# A nanobody against an Acinetobacter hydrolase, side chain by side chain

A lone tryptophan, on a helix near the end of the chain, was the landmark of our site, a surface made of helices, strands and loops. The target was an RBBP9/YdeN family alpha/beta hydrolase from Acinetobacter, possibly one domain of the full protein.

The target sequence: MDKHTFFVAHSLGCITLLDYLAQSKFQQIGGVVCVSGFSERLKALPQLDGYILATKKDFSFKNKILHGQMFISDHDQYVPKELSLTLAQELNFAYTVIPNAGHFLASDGYIEFPQLLDWLRNATEAHD

The starting nanobody: QVQLVESGGGLVQPGRSLRLSCAASGYSIRLELMAWYRQAPGKQRELVASINNDGSTDYADSVKGRFTISRDNGKNTVYLQMNSLKPEDTAVYYCNVRNINYWGQGTQVTVSS

Computed backbone of the complex, before any changes:
């Protein structure tokens, strides 16, 4: 993993990725994008409680991420916006709240995600 | 190398204004959450204001309504407009790139009659 490595994760996959990074050895990575990420229990999905509680949530690696971004829906039926904002704060990530994005599913209109593509283009160009 | 250079500090009387600048080089701030912190003598460093990459802002209660954070991505620079300065605003002010936790060397602001 190096400054040319980028990760994109959605929903529960965000804490999975962050837990993986916490256990990985690396000096720096180019970026991490979290889409509707969270690190706390979800009232709408209590069956996830065991998995969420089992992740270590050690974010001491965060300063090794050159570009961090959270994409947040203002109307997510599973992940309250406040939980994604809290995680973004803990990671020192920038964020964008997208109106009416649902949970960023295909059924929510996200077969394509141009804001994410634009972010990745700019982040890969920002090296050096 | 990443560099953050703060400027615009000084000695001013209460009620006056100062504008701080933080010029970044070696690193584009366009996508980043940028912040101003301050540290008064004998106190811990505290967040003053932050500005997200979409331009949205957040402020400490003690400065809300008096201070304005802004950014000019074309100049790779972040600003802090400080109005109605009070003696309690006396501190070293630091610019910060939040995601990589990188800091400038700071600029002294002293508010005294």
């Amino acid at each position: 993993m190096d400054k040319h490595t980028f990760f994109v994760a959605h929903s529960l996959g965000c804490i999975t990725l962050l837990d993986y990074l916490a256990q990985s050895k690396f000096q720096q990575i180019g970026g991490v994008v979290c889409v509707s990420g969270f690190s706390e229990r979800l009232k709408a999905l209590p069956q996830l409680d065991g998995y969420i509680l089992a992740t270590k949530k050690d974010f001491s690696f965060k300063n090794k991420i050159l570009h961090g971004q959270m994409f947040i829906s203002d109307h997510d039926q599973y992940v309250p916006k406040e939980l994604s904002l809290t995680l973004a704060q803990e990671l020192n990530f920038a964020y964008t709240v997208i109106p009416n994005a649902g949970h960023f599913l295909a059924s929510d209109g996200y077969i394509e995600f141009p804001q994410l593509l634009d972010w990745l283009r700019n982040a890969t160009e920002a090296h050096d | 190398q990443v560099q953050l250079v703060e400027s615009g500090g000084g000695l001013v009387q209460p009620g006056r204004s100062l504008r701080l600048s933080c010029a970044a080089s070696g690193y584009s701030i366009r996508l980043e959450l940028m912040a101003w912190y301050r540290q008064a003598p004998g106190k811990q460093r505290e967040l003053v204001a932050s500005i997200n990459n979409d331009g949205s802002t957040d402020y400490a209660d003690s400065v809300k309504g008096r201070f304005t954070i802004s950014r000019d991505n074309g100049k790779n620079t972040v600003y802090l407009q400080m109005n109605s300065l009070k003696p309690e605003d006396t501190a070293v002010y630091y610019c910060n790139v939040r995601n990589i936790n990188y800091w400038g060397q700071g600029t002294q602001v002293t508010v005294s009659s």

I number residues sequentially along each chain, without an antibody numbering scheme. All the structures and binding effects here were predicted by a model, and none was measured at the bench. A script chose the mutations, making each on the best design so far.

## Across the three binding loops

The starting nanobody had no reliable placement on the target, so I cannot say what its side chains touched. The first mutation, Arg98Glu, reversed a charge in CDR3, the third binding loop. It ranked lower than the start. The placement remained uncertain, leaving no contacts to explain why.

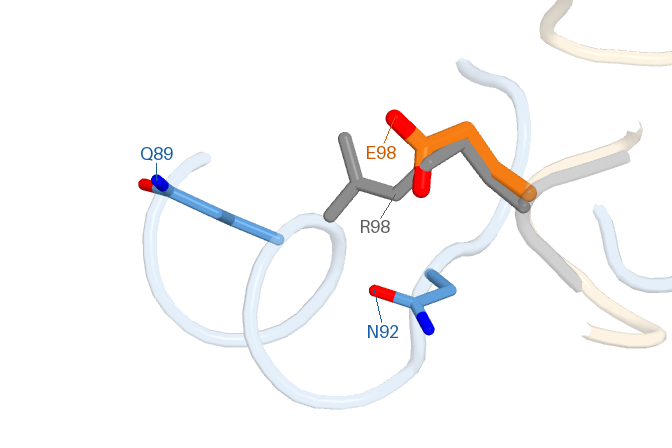
Binder mutation Arg98Glu, with the old side chain in gray, the new one in orange, and target Gln89 and Asn92 in blue. Only one of the repeated predictions is pictured each time, with dashes for its possible hydrogen bonds; the text goes by what most predictions agree on, which may be fewer bonds.

In CDR2, Asn52Phe exchanged a small polar amide for an aromatic ring. Predicted affinity was lower. Bulk or lost hydrogen bonding might have been responsible, but there was no dependable complex to check.

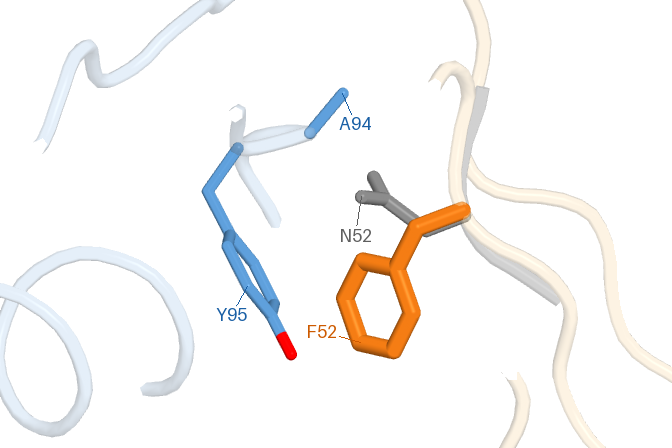
Binder mutation Asn52Phe, with target Ala94 and Tyr95.

Leu33Pro put a proline into CDR1, and the variant came out behind in the prediction. Proline restricts the backbone and removes its amide hydrogen, which may have disturbed the loop.

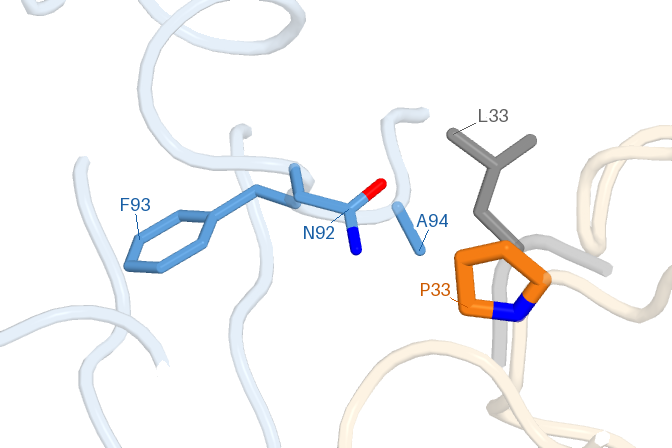
Binder mutation Leu33Pro, with target Asn92, Phe93 and Ala94.

Asn52Tyr gave CDR2 a ring carrying a hydroxyl. This was a predicted loss, with the binding mode still unresolved. Apparently a polar tip did not make a large ring a substitute for asparagine.

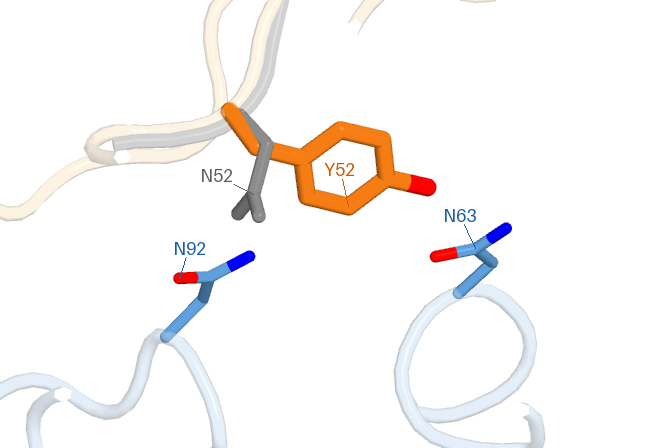
Asn52Tyr, with the old binder laid onto the new pose beside target Asn63 and Asn92.

Asn99Ser shortened a polar side chain in CDR3. It ranked lower, for reasons the uncertain structure could not reveal.

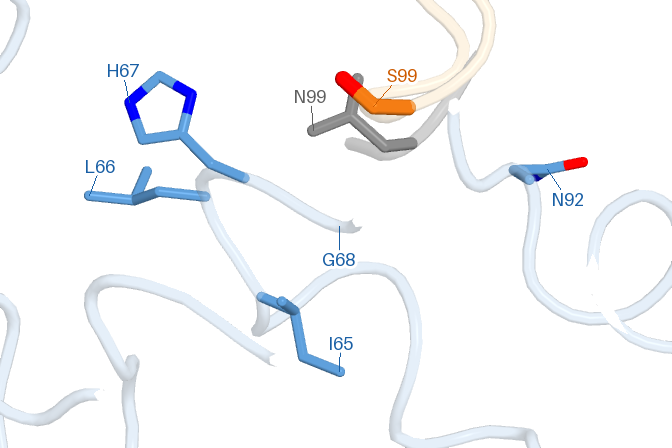
Binder mutation Asn99Ser, with target Ile65, Leu66, His67, Gly68 and Asn92.

Further along that loop, Asn101Pro constrained the backbone. Predicted affinity hardly moved, and the nanobody still had no settled position.

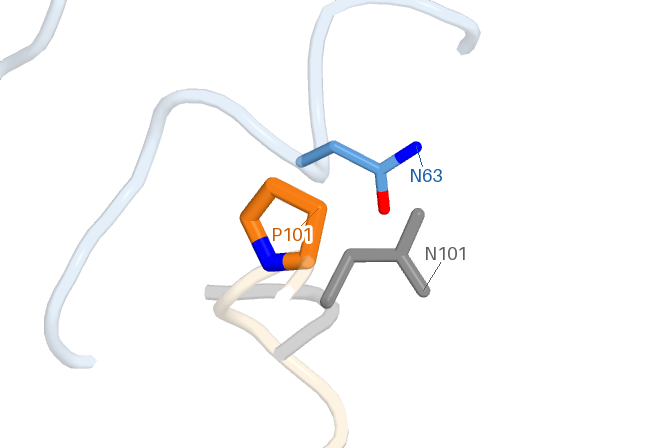
Asn101Pro, with the old binder laid onto the new pose beside target Asn63.

Arg98Gln replaced the positive charge in CDR3 with a neutral amide. It came out about level with the start and was not kept. The backbone of the new glutamine did form a hydrogen bond to target Asn92. Since glutamate had fared worse, I would infer that, in this background, losing the positive charge was tolerable while adding a negative one was not.

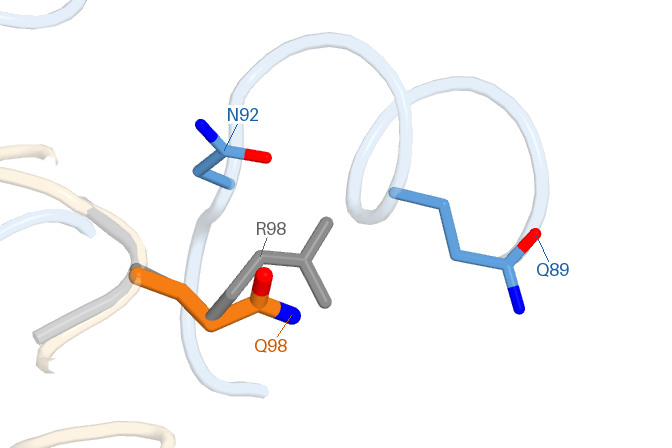
Binder mutation Arg98Gln, with target Gln89 and Asn92.

Asn52Glu brought a longer, acidic side chain to CDR2. The variant fell behind in the prediction and gave no trustworthy pose. Like both rings, glutamate is larger than asparagine, so size may have been the shared problem.

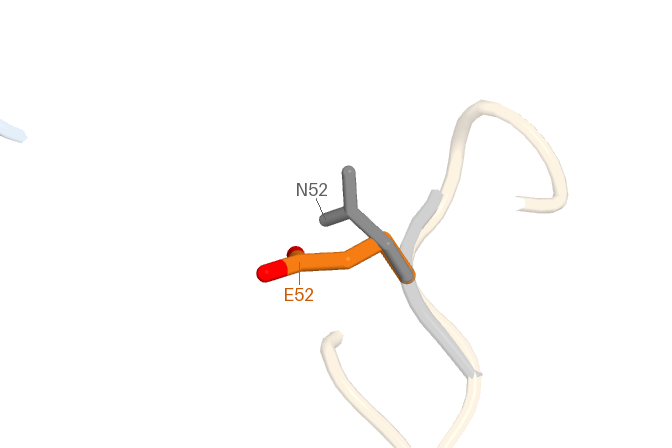
Asn52Glu, with the old binder laid onto the new pose and no target residue near enough to draw.

## CDR1 and the surface facing it

Tyr27Thr traded an aromatic ring in CDR1 for a small hydroxyl-bearing side chain. It ranked about the same as the start, which remained the best design so far. Neither version was placed well enough to assign contacts.

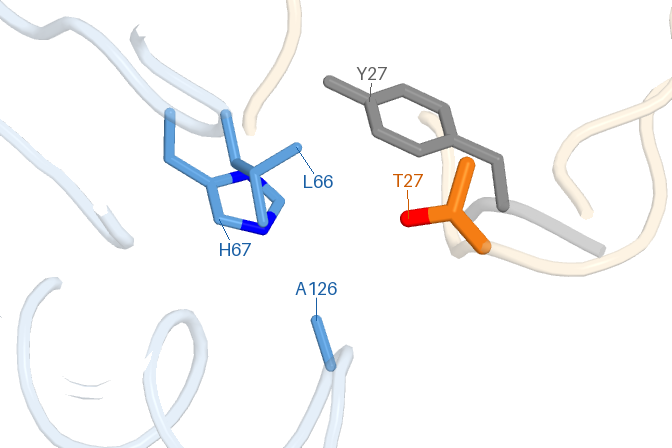
Binder mutation Tyr27Thr, with target Leu66, His67 and Ala126.

Glu32Asn turned an acid in CDR1, also without known partners, into a shorter, neutral amide. The result was a predicted gain, and the mutation was carried forward. Binder Asn32 hydrogen-bonded to target His67 and to the backbone of target Leu66, where a loop runs into a strand. An amide can both donate and accept hydrogen bonds, whereas a carboxylate only accepts them and is costly to bury. That difference probably suited this stretch of accessible backbone.

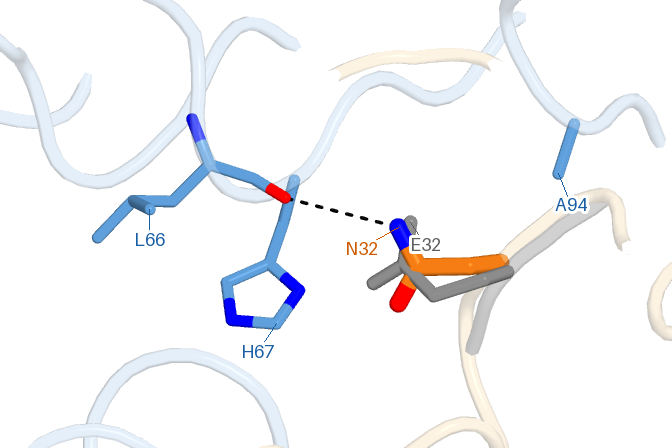
Binder mutation Glu32Asn, with target Leu66, His67 and Ala94.

On that new background, Ser28Arg enlarged a CDR1 residue that only grazed target His67 and Ala126. The ranking was essentially unchanged, so serine stayed. The arginine rested against Ala126, but binder Asn99 lost its hydrogen bonds to the backbone of target Ile65 and Leu66. These effects may have cancelled.

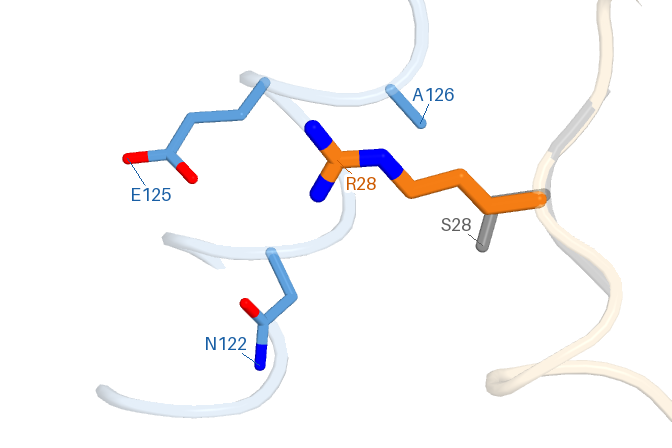
Binder mutation Ser28Arg, with target Asn122, Glu125 and Ala126.

## CDR3 beside target Leu66

Ile100Thr kept a branched side chain in CDR3 but made it smaller and polar. The isoleucine had lain against target Leu66. This variant ranked far higher and became the best design so far, now carrying Asn32 and Thr100.

The threonine itself only brushed target Asn63, Ile65 and Leu66. Around it, binder Asn99 gained a backbone-to-backbone hydrogen bond with target Asn63 while losing its bond to the Leu66 backbone. Binder Tyr102 settled against Leu66 and hydrogen-bonded to target Gln28. The likely benefit was a better seating of the whole loop, which reminds us to look beyond the mutated residue.

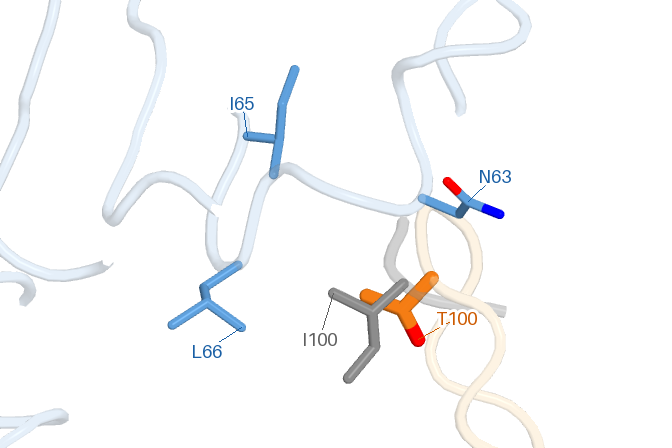
Binder mutation Ile100Thr, with target Asn63, Ile65 and Leu66.

## CDR1 and CDR2 along the strands and helix

Tyr27His put a smaller, more polar ring into CDR1. The tyrosine had packed against target Leu66 and His67 and hydrogen-bonded to the Leu66 backbone. Predicted affinity was lower than for the best design so far. Histidine kept only the packing against Leu66, and binder Asn99 lost its backbone bond with target Asn63. Threonine had made little difference here in the starting design, so tyrosine perhaps mattered only once the nanobody had a defined seat.

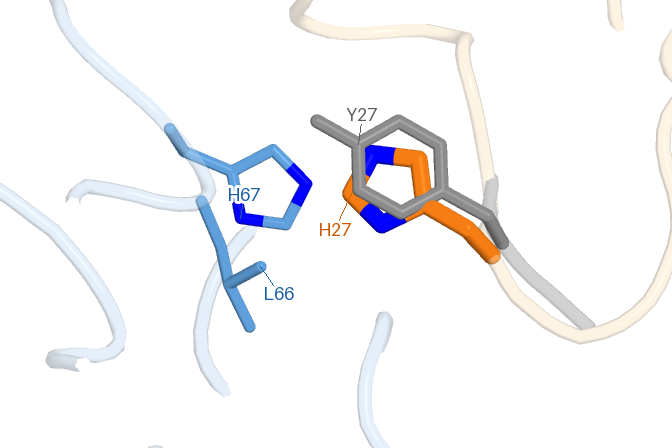
Binder mutation Tyr27His, with target Leu66 and His67.

Asn52Ile placed a branched hydrocarbon in CDR2, where asparagine had leaned on target Tyr95 and hydrogen-bonded to its backbone. The predicted loss was large, and the model could no longer place the nanobody with confidence. Isoleucine is close to asparagine in size, so bulk alone seemed insufficient as an explanation. Together with phenylalanine, tyrosine and glutamate, it suggested a need for a compact amide able to bond to the target's strand.

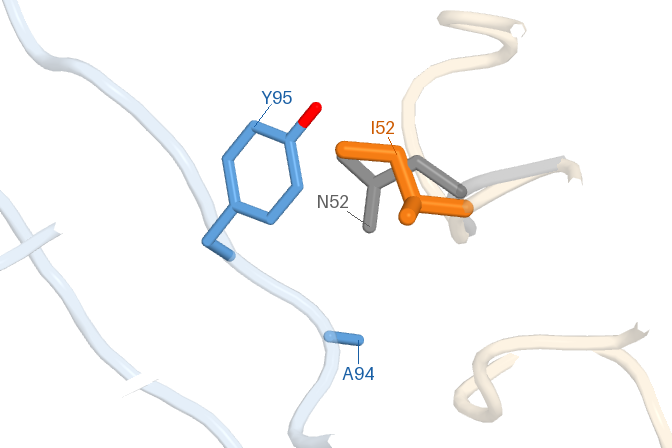
Asn52Ile, with the variant laid onto the earlier design's pose beside target Ala94 and Tyr95.

Arg30His altered a CDR1 residue that lay against target Asn122 and formed a salt bridge with target Glu125. The variant came out far behind in the prediction. Histidine scarcely reached Asn122, the salt bridge was gone, and neighbouring binder Leu31 lost its packing against our landmark, target Trp119. Arginine's length and charge probably helped hold this part of the loop against the helix.

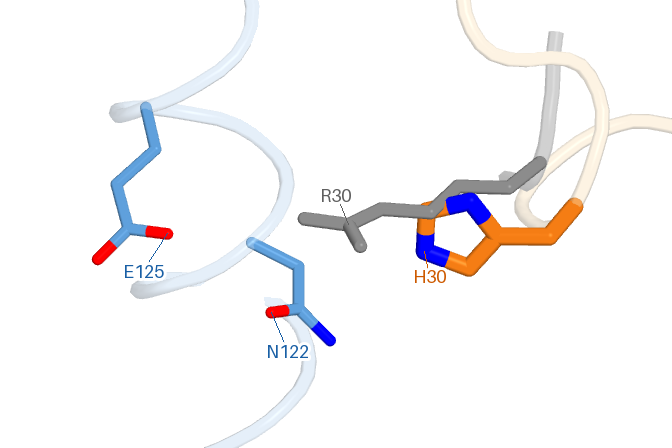
Binder mutation Arg30His, with target Asn122 and Glu125.

## The base of CDR3

Tyr102Pro removed the binder ring that packed against target Leu66 and hydrogen-bonded to target Gln28. It ranked higher and was kept.

The proline made no consistent contact with the target. Elsewhere, binder Leu33 gained packing against target Ala94 and Tyr95, and the backbone of binder Arg98 bonded to target Lys62. There were costs, too: binder Tyr27 lost its bond to the Leu66 backbone and its packing against target His67, and binder Asn32 lost its bond to His67. Proline may have shaped CDR3 in a way that shifted the whole interface, although the contacts alone did not explain why the trade was favorable.

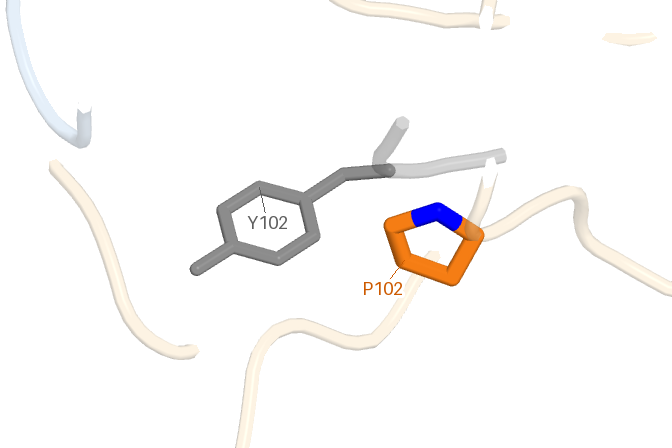
Tyr102Pro, with the old binder laid onto the new pose and no target residue near enough to draw.

## The interface as a whole

The best design overall combined Glu32Asn, Ile100Thr and Tyr102Pro. It ranked far higher than the start, and its interface was predicted with confidence.

Its sequence: QVQLVESGGGLVQPGRSLRLSCAASGYSIRLNLMAWYRQAPGKQRELVASINNDGSTDYADSVKGRFTISRDNGKNTVYLQMNSLKPEDTAVYYCNVRNTNPWGQGTQVTVSS

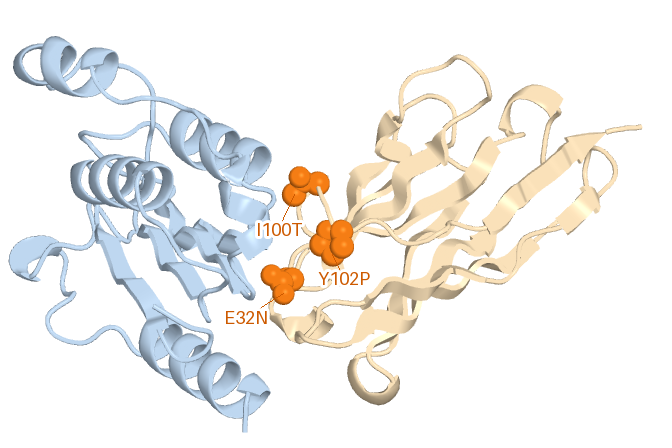
The whole final complex, with the target in pale blue, the binder in pale orange, and side chains that differ from the start as orange spheres.

So what did this target want from a binder? Above all, the predictions favored small, neutral amides facing its backbone. Binder Asn32 bonded to the backbone of target Leu66 and Gly68, and binder Asn52 to that of target Tyr95. Nearby, binder Asn53, which was never varied, bonded to target Gln69.

Around those amides, the predictions favored aromatic and aliphatic packing: binder Tyr27 on target Leu66, binder Leu33 on target Ala94 and Tyr95, and the untested binder Leu31 on target His67, Trp119, Asn122 and Ala123. At binder position 30 they preferred a long arginine against target Asn122, although its salt bridge was not among the final contacts.

In CDR3, they favored a small polar threonine at 100, which ended up against target Lys62 and Asn63, and a proline at 102, probably for loop shape. Binder Arg98 packed against target Lys62, Asn63 and Phe93 and bonded to the backbone of target Ile65 and Asn92, while binder Asn101 reached Asn63 through its own backbone.

The binder choices to avoid, as far as these predictions went, were acids at 32, 52 and 98, aromatic or hydrophobic replacements at 52, histidine at 27 or 30, and, at least in the starting background, proline at 33 and serine at 99.